# Minibinder design against antibiotic biosynthesis monooxygenase

The target is antibiotic biosynthesis monooxygenase from a Caldilineaceae bacterium.

Target sequence: MTIMNRRVFHIQPGEMPKALELLNEVGPKINFPGPCRVYHTLTGEFDRIIIEYEFADLAAYEAFWEEWSTTHAAEFMPRWRTVSLPGGSNELFVKDIEL

Starting binder: DEEEEDEEALAELDKLAEEAEEADPEEAREIAKKLNKFNANGNLAVFKAYLKVDFPAARKIFSQ

Predicted starting complex, target first:
């Protein structure tokens, strides 16, 4: 049962290029267990980044975030805070159909 | 201000973690709804506390 985790971040006005640059810098260092997709808003509510992570199961989801919290978070989170705003969302989905 | 908000978040997350340990699936769904406001806080301690609620709640929801 494939799990998709969607995280939505609010980005400070004018900081989208820096936010994306940070993700491009740190992303290659992370051992993602499945696909990871990064989007930013084109229309609608502006200044958001959407990151979608796929995991083979709930155990993979837990293992990834546990490892991230101990290996990458201490460097990344302070830098992310300089370009982001409070809020956003964090949701977990079942991936049912791929067309 | 920011520091006070982080302290309040930690206290609430600690309480939710205790609730998640004893929750049935419906209670776990309500806990998961409450977690949404703690997303993207930028504080590592808060993020770790978040995971201590998120993981048990998700497990109880998926085990039904």
């Amino acid at each position: 049962m494939t799990i998709m985790n969607r995280r939505v971040f609010h980005i400070q006005p004018g900081e989208m290029p820096k936010a994306l640059e940070l993700l491009n810098e740190v992303g290659p260092k992370i051992n993602f267990p499945g696909p990871c997709r990064v989007y930013h808003t084109l229309t609608g509510e502006f200044d958001r980044i959407i990151i979608e992570y796929e995991f083979a199961d709930l155990a993979a989801y837990e293992a990834f975030w546990e490892e991230w919290s101990t290996t990458h978070a201490a460097e990344f989170m302070p830098r992310w805070r300089t370009v982001s705003l409070p809020g956003g969302s964090n949701e977990l989905f079942v991936k049912d159909i791929e067309l | 201000d920011e520091e006070e908000e982080d302290e309040e978040a930690l206290a609430e997350l600690d309480k939710l973690a205790e609730e998640a340990e004893e929750a049935d699936p419906e209670e776990a769904r309500e806990i998961a709804k409450k977690l949404n406001k703690f997303n993207a806080n930028g504080n590592l301690a808060v993020f770790k506390a978040y995971l201590k609620v998120d993981f048990p709640a998700a497990r109880k929801i998926f085990s039904q």

All structures and shifts in binding described here are computed predictions, and none has been checked by measurement.

## Helix 3 and its neighbors

What does K48→E + F55→I do to the starting binder?

It is predicted to bind far more weakly, so the start remains the current lead. In binder helix 3, E48 hydrogen-bonds to target S69, where lysine packed, and N41 gains a bond to the target's L85 backbone. But I55 keeps only target E62, losing the contact with target Y61 that the broader phenylalanine made, a plausible cost.

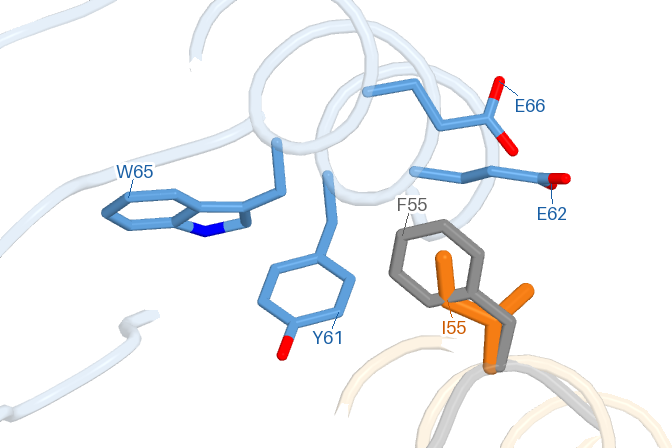
F55→I near target Y61, E62 and W65, with the old side chain gray, the new one orange and target residues blue. Throughout, dashed lines are the polar contacts of just the one model drawn; the discussion ignores those that don't recur across predictions.

How does K48→A + A58→M fare?

It scores far below the current lead. Alanine removes most of the side chain resting on target S69, while methionine adds bulk against target L58. No reliable bound arrangement emerges, leaving the cause open.

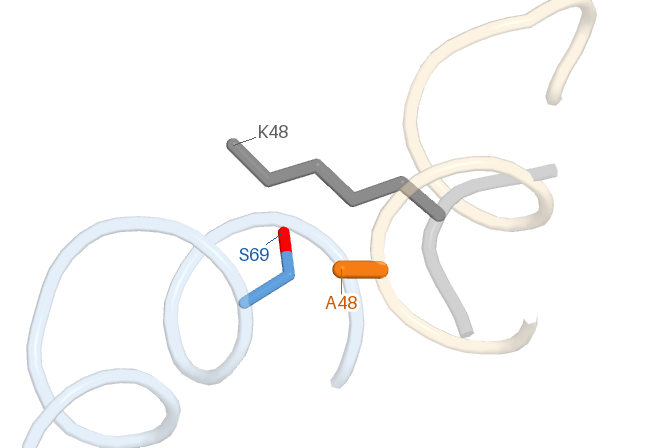
K48→A beside target S69, overlaid on the earlier pose.

What follows from N39→L + N41→Q + L44→A?

The predicted effect is strongly negative, and the binder's placement is uncertain. Leucine cannot replace the hydrogen bond from N39, in helix 2, to the target's V8 backbone. Alanine shortens the hydrophobic reach toward target A74 and M77. Either could matter, whereas loop residue N41 only grazed target R81.

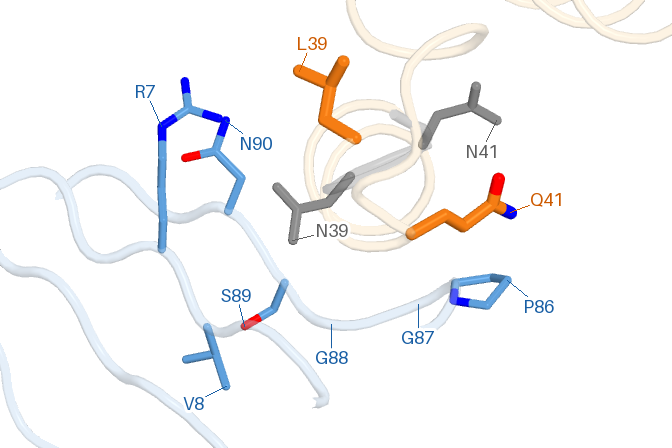
N39→L + N41→Q near target V8, G88 and S89, overlaid on the earlier pose.

Does E2→D + F62→Y make a difference?

Predicted binding is about the same, and the current lead stays. In helix 1, the shorter acid preserves the salt bridge to target R81. The binder's Y62 still meets target M1 and L58 but loses I3 and V94, so those two contacts may be dispensable.

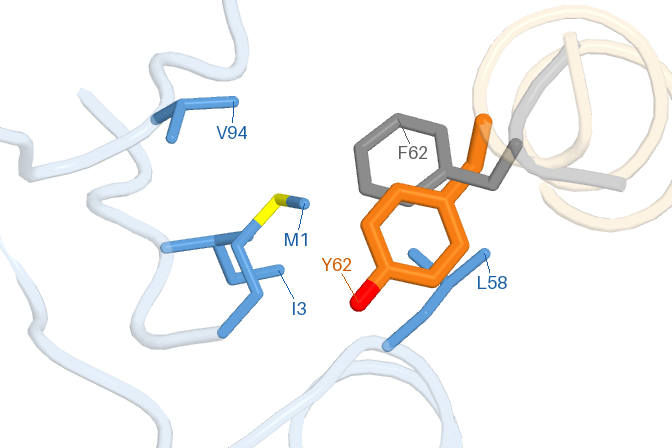
F62→Y among target M1, I3, L58 and V94.

## Helix 2, the loop and the target's strand

Where does E2→Y + N39→L + A40→G land?

It lands far below the current lead, with no dependable pose. Tyrosine gives up the charge that paired with target R81, and glycine trims a residue that brushed target F9. Both designs with L39 have fared badly, though neither tests it alone.

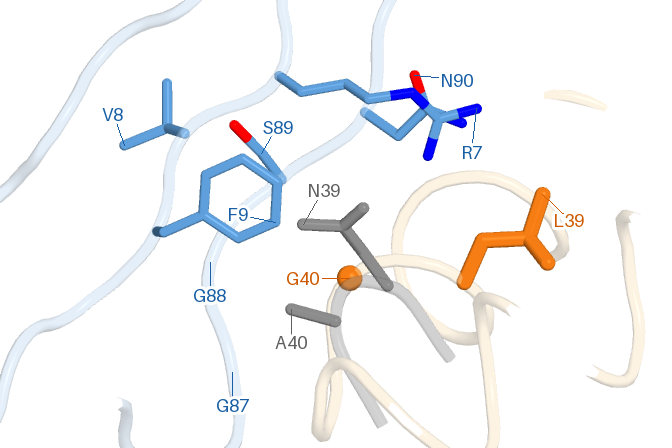
N39→L + A40→G near target V8, F9 and G88, overlaid on the earlier pose.

What happens with N36→Q + N39→S?

This step is predicted to strengthen binding and becomes the current lead. N36 only skimmed target residues 88–90, but the longer Q36 hydrogen-bonds to the N90 backbone. S39 trades the target's V8 backbone for those of G88 and S89, and lies against S89 and N90. Both polar groups seem to suit this exposed backbone, though their shares cannot be separated.

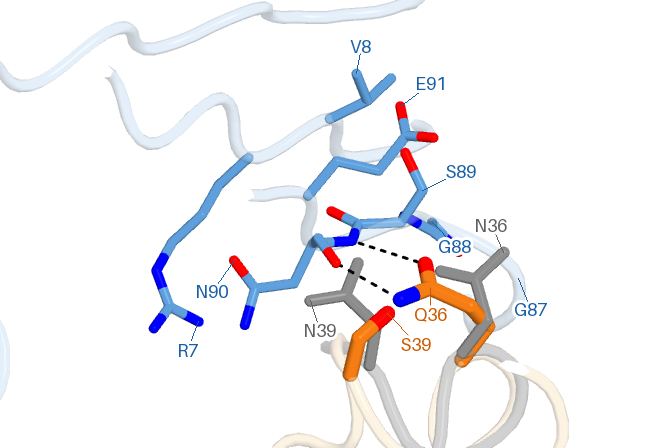
N36→Q + N39→S along target G88, S89 and N90.

How does Q36→H + S39→Y + L44→Q compare?

It is predicted to destabilize the complex greatly and yields no trustworthy pose. Rings replace the two side chains that bonded to target backbone, and a polar amide replaces the leucine on target A74 and M77. Crowding and lost hydrophobic contact are both possible.

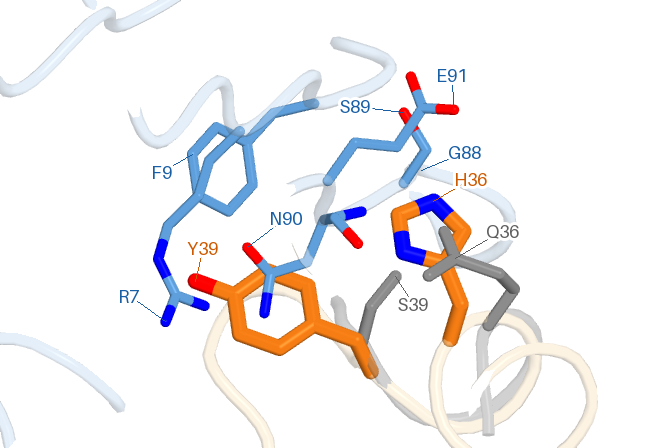
Q36→H + S39→Y near target G88, S89 and N90, overlaid on the earlier pose.

What about G42→L + L51→F + R59→F?

The design scores far below the current lead and cannot be placed reliably. It adds bulk in the loop near target M77 and R81, enlarges the residue on target W65, and removes the charge pairing with target E62. Any of these could be responsible.

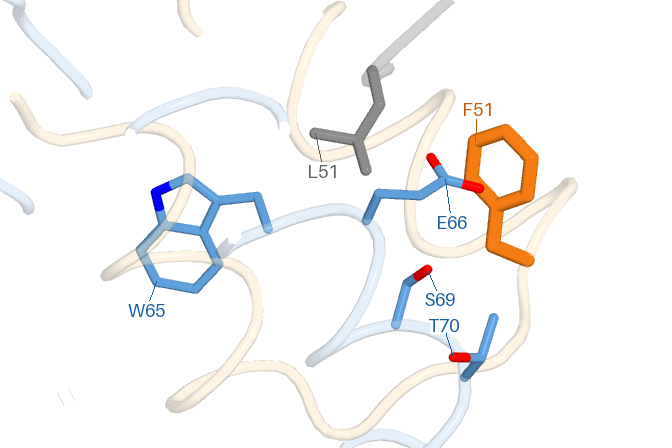
L51→F near target W65 and S69, overlaid on the earlier pose.

What comes of S39→Q + A40→Q?

The binder is predicted to bind more weakly. Q39 bonds to the target's V8 and G87 backbones but leaves S89 and N90. Q40 merely grazes target R7 and F9, whereas alanine sat against F9. Long side chains may fit this corner poorly, even when they find hydrogen bonds.

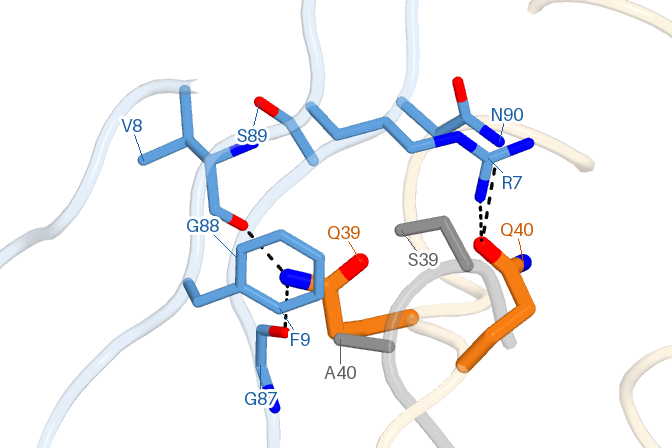
S39→Q + A40→Q near target V8, F9 and G87.

How does the complex respond to Q36→M + R59→K?

The predicted effect is strongly negative. K59 retains the salt bridge to target E62, while M36 rests on target E91 and loses the bond to the N90 backbone. That makes the missing amide the likelier cause, although lysine is not cleared.

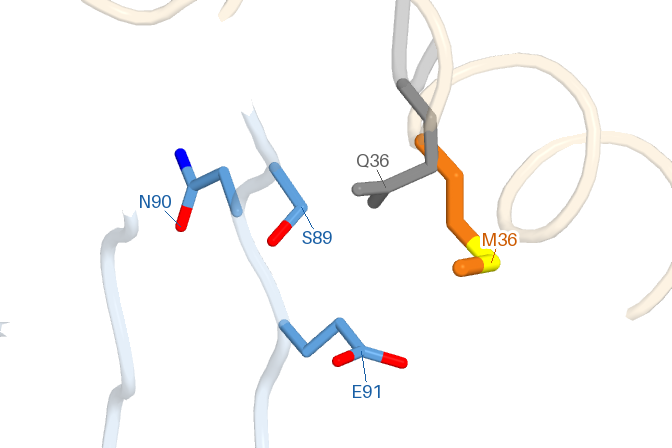
Q36→M beside target N90 and E91.

What is the effect of Q36→N + K48→Q + A58→L?

It scores level with the current lead, which is kept. N36 holds the bond to the target's N90 backbone and also meets S89, while Q48 nearly loses target S69. The binder's L58 extends from target L58 to Y61 and L92. Gains and losses may cancel.

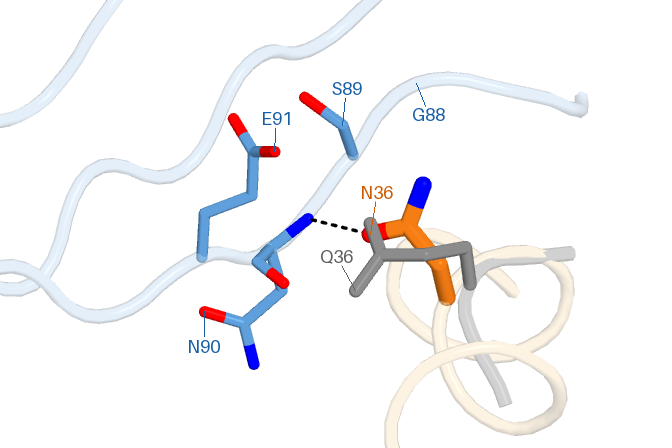
Q36→N beside target S89 and N90.

## Around the target's helices

How does G42→D + F47→Y turn out?

It is predicted to weaken binding sharply. Y47 hydrogen-bonds to target R7 and keeps W68, S69 and M77, but loses W65. D42 is as marginal a contact as glycine was, and the binder's D6 loses its salt bridge to target R81. The new bond apparently does not repay these losses.

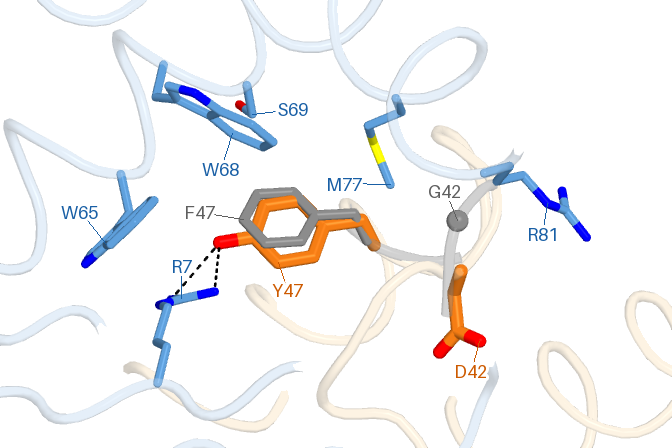
G42→D + F47→Y near target R7, W65, M77 and R81.

What does E2→Y + D6→Q bring?

It scores below the current lead. Y2 lies against target R81, which E2 by now only brushes, but neutral Q6 loses the salt bridge and finds no lasting partner. Charge pairing seems more useful here than packing.

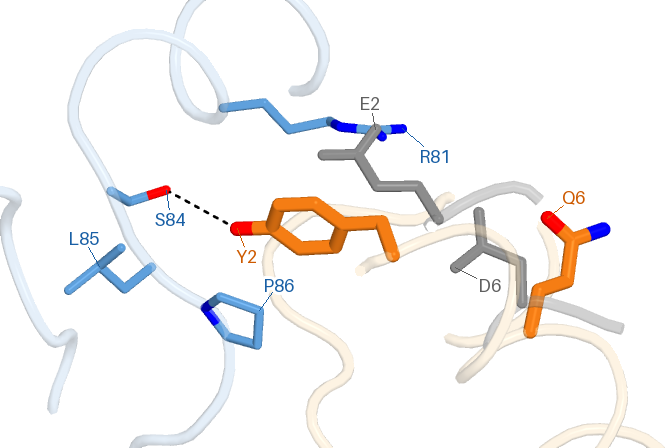
E2→Y + D6→Q near target R81.

And A40→G + N43→D + A58→L?

This design is predicted to bind more tightly and becomes the current lead. G40 gives up target F9 and bonds backbone to backbone with target G87, perhaps helped by glycine's flexibility. The binder's L58 again reaches target L58, Y61 and L92, while D43, like N43, only skims target M77 and R81. Q36 adds packing on target N90, and L44 on target A73. G40 and L58 each appeared earlier without a gain, so credit belongs to the combination.

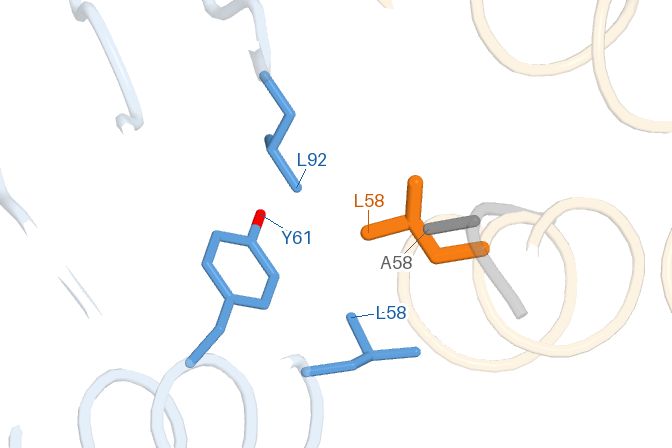
A58→L against target L58, Y61 and L92.

Where does S39→L + L44→A + D54→E rank?

It scores far below the current lead, with no convincing pose. S39, now simply resting on target N90, grows larger, while L44 shrinks away from target A73, A74 and M77. The acid bonded to target Y61 lengthens, but its effect is obscured by two changes already seen in a poorly scoring design.

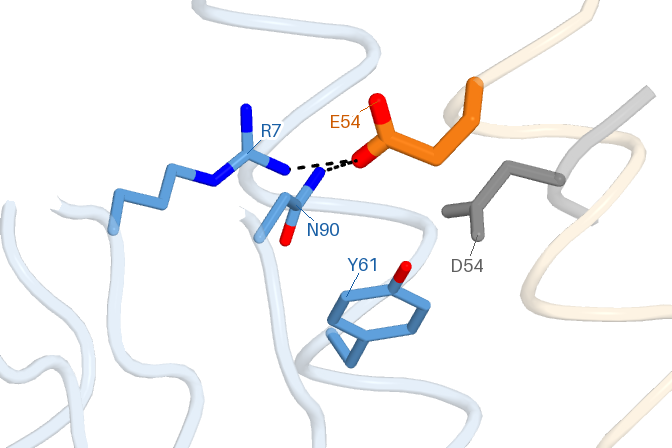
D54→E near target R7, Y61 and N90.

## Along target residues 87–90

What results from Q36→N + N41→Q?

The predicted effect is negative. N36 keeps the bond to the target's N90 backbone but packs on S89 instead of N90. Q41 grazes target G87 instead of R81, and L44 loses target A73. These small shifts explain little, especially as N36 was tolerated in another combination.

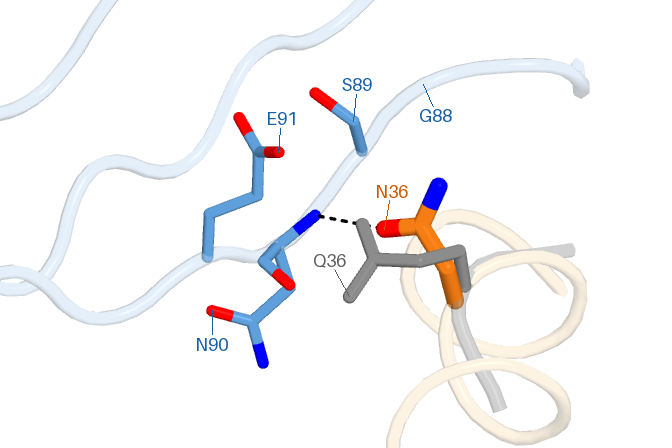
Q36→N near target G88, S89 and N90.

How does D6→Y + S39→D + D54→W perform?

It is predicted to destabilize the complex substantially. Y6 loses the salt bridge to target R81. D39 meets target S89 and N90 and bonds to the N90 backbone, while Q36 loses its hold there, perhaps displaced. W54 keeps both bonding and packing with target Y61, but the binder's F55 loses its contact with target W65.

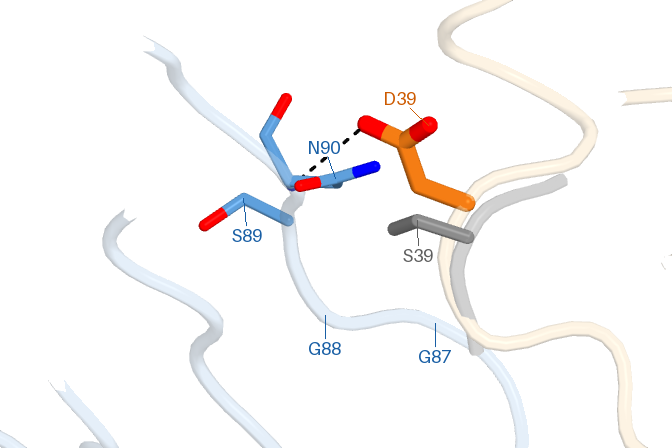
S39→D beside target S89 and N90.

What does G40→I + D43→N do?

It is predicted to weaken binding. I40 touches target F9, G88 and S89, but the backbone bond to G87 disappears, as do Q36's contacts with target N90. N43 remains peripheral, so the bulk at position 40 is the likelier cause.

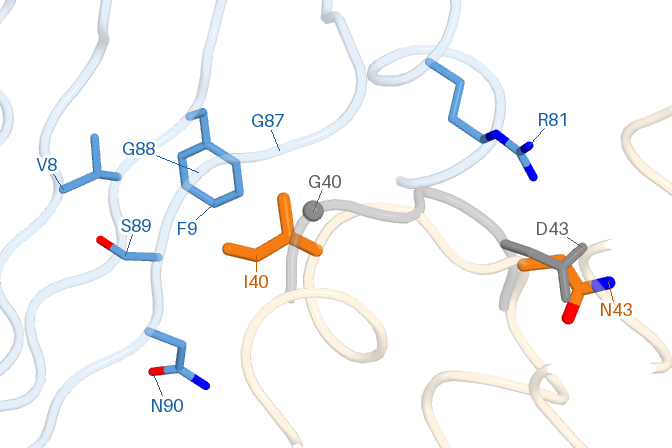
G40→I + D43→N near target F9, G87, G88 and R81.

How does Q36→H + N41→Q + F47→I score?

It scores far below the current lead, and its bound position is unresolved. Histidine replaces the amide bonded to target N90, and isoleucine removes the ring spanning target W65, W68, S69 and M77. Both are plausible costs, while N41 had little contact to lose.

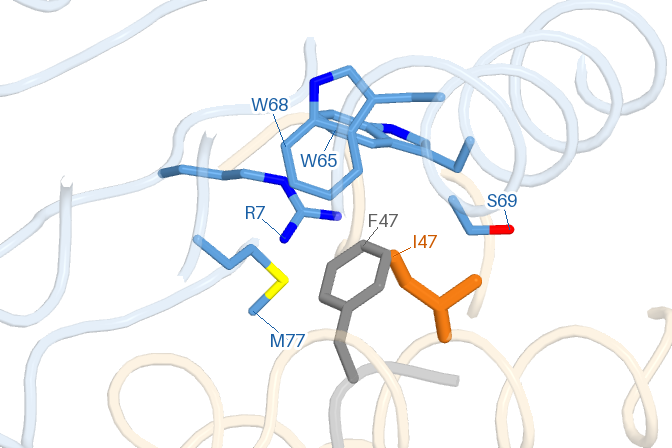
F47→I near target W65, W68 and M77, overlaid on the earlier pose.

## What this target wants from a binder

The best design carries N36→Q + N39→S + A40→G + N43→D + A58→L. It is predicted to bind far more tightly than the start, with a confidently modelled interface.

Final binder: DEEEEDEEALAELDKLAEEAEEADPEEAREIAKKLQKFSGNGDLAVFKAYLKVDFPALRKIFSQ

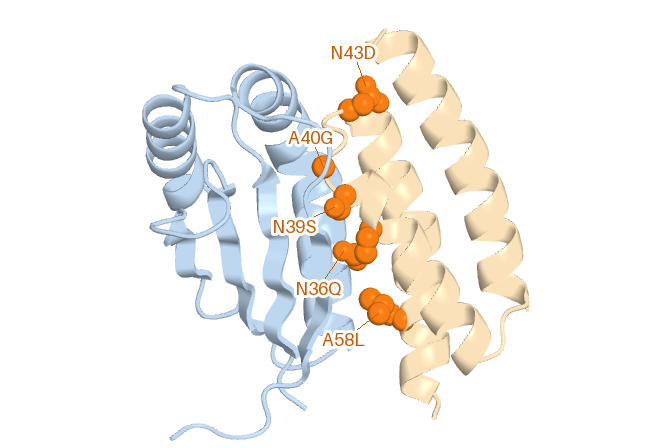
The final complex, with the target pale blue, the binder pale orange and side chains that differ from the start as orange spheres.

Since every step combines changes, single-position preferences are inferences. The predictions favor a largely hydrophobic helix 3, with L44 on target A73, A74 and M77, F47 on W65, W68 and M77, and L51 and F55 around W65. The binder's L58 covers target L58, Y61 and L92, and its F62, where tyrosine seems tolerated, covers target M1, I3 and L58. Polar contacts flank this surface: binder D6 with target R81, R59 with E62, D54 with Y61, and Y50 with N90.

Along target residues 87–90, the predictions favor an amide at binder position 36, preferably glutamine, a small serine at 39 and glycine at 40. They disfavor designs with bulk at 39 or 40, no acid at 6, or replacements for L44, F47 or F55. A new hydrogen bond is no guarantee of a predicted gain when established contacts are lost alongside it.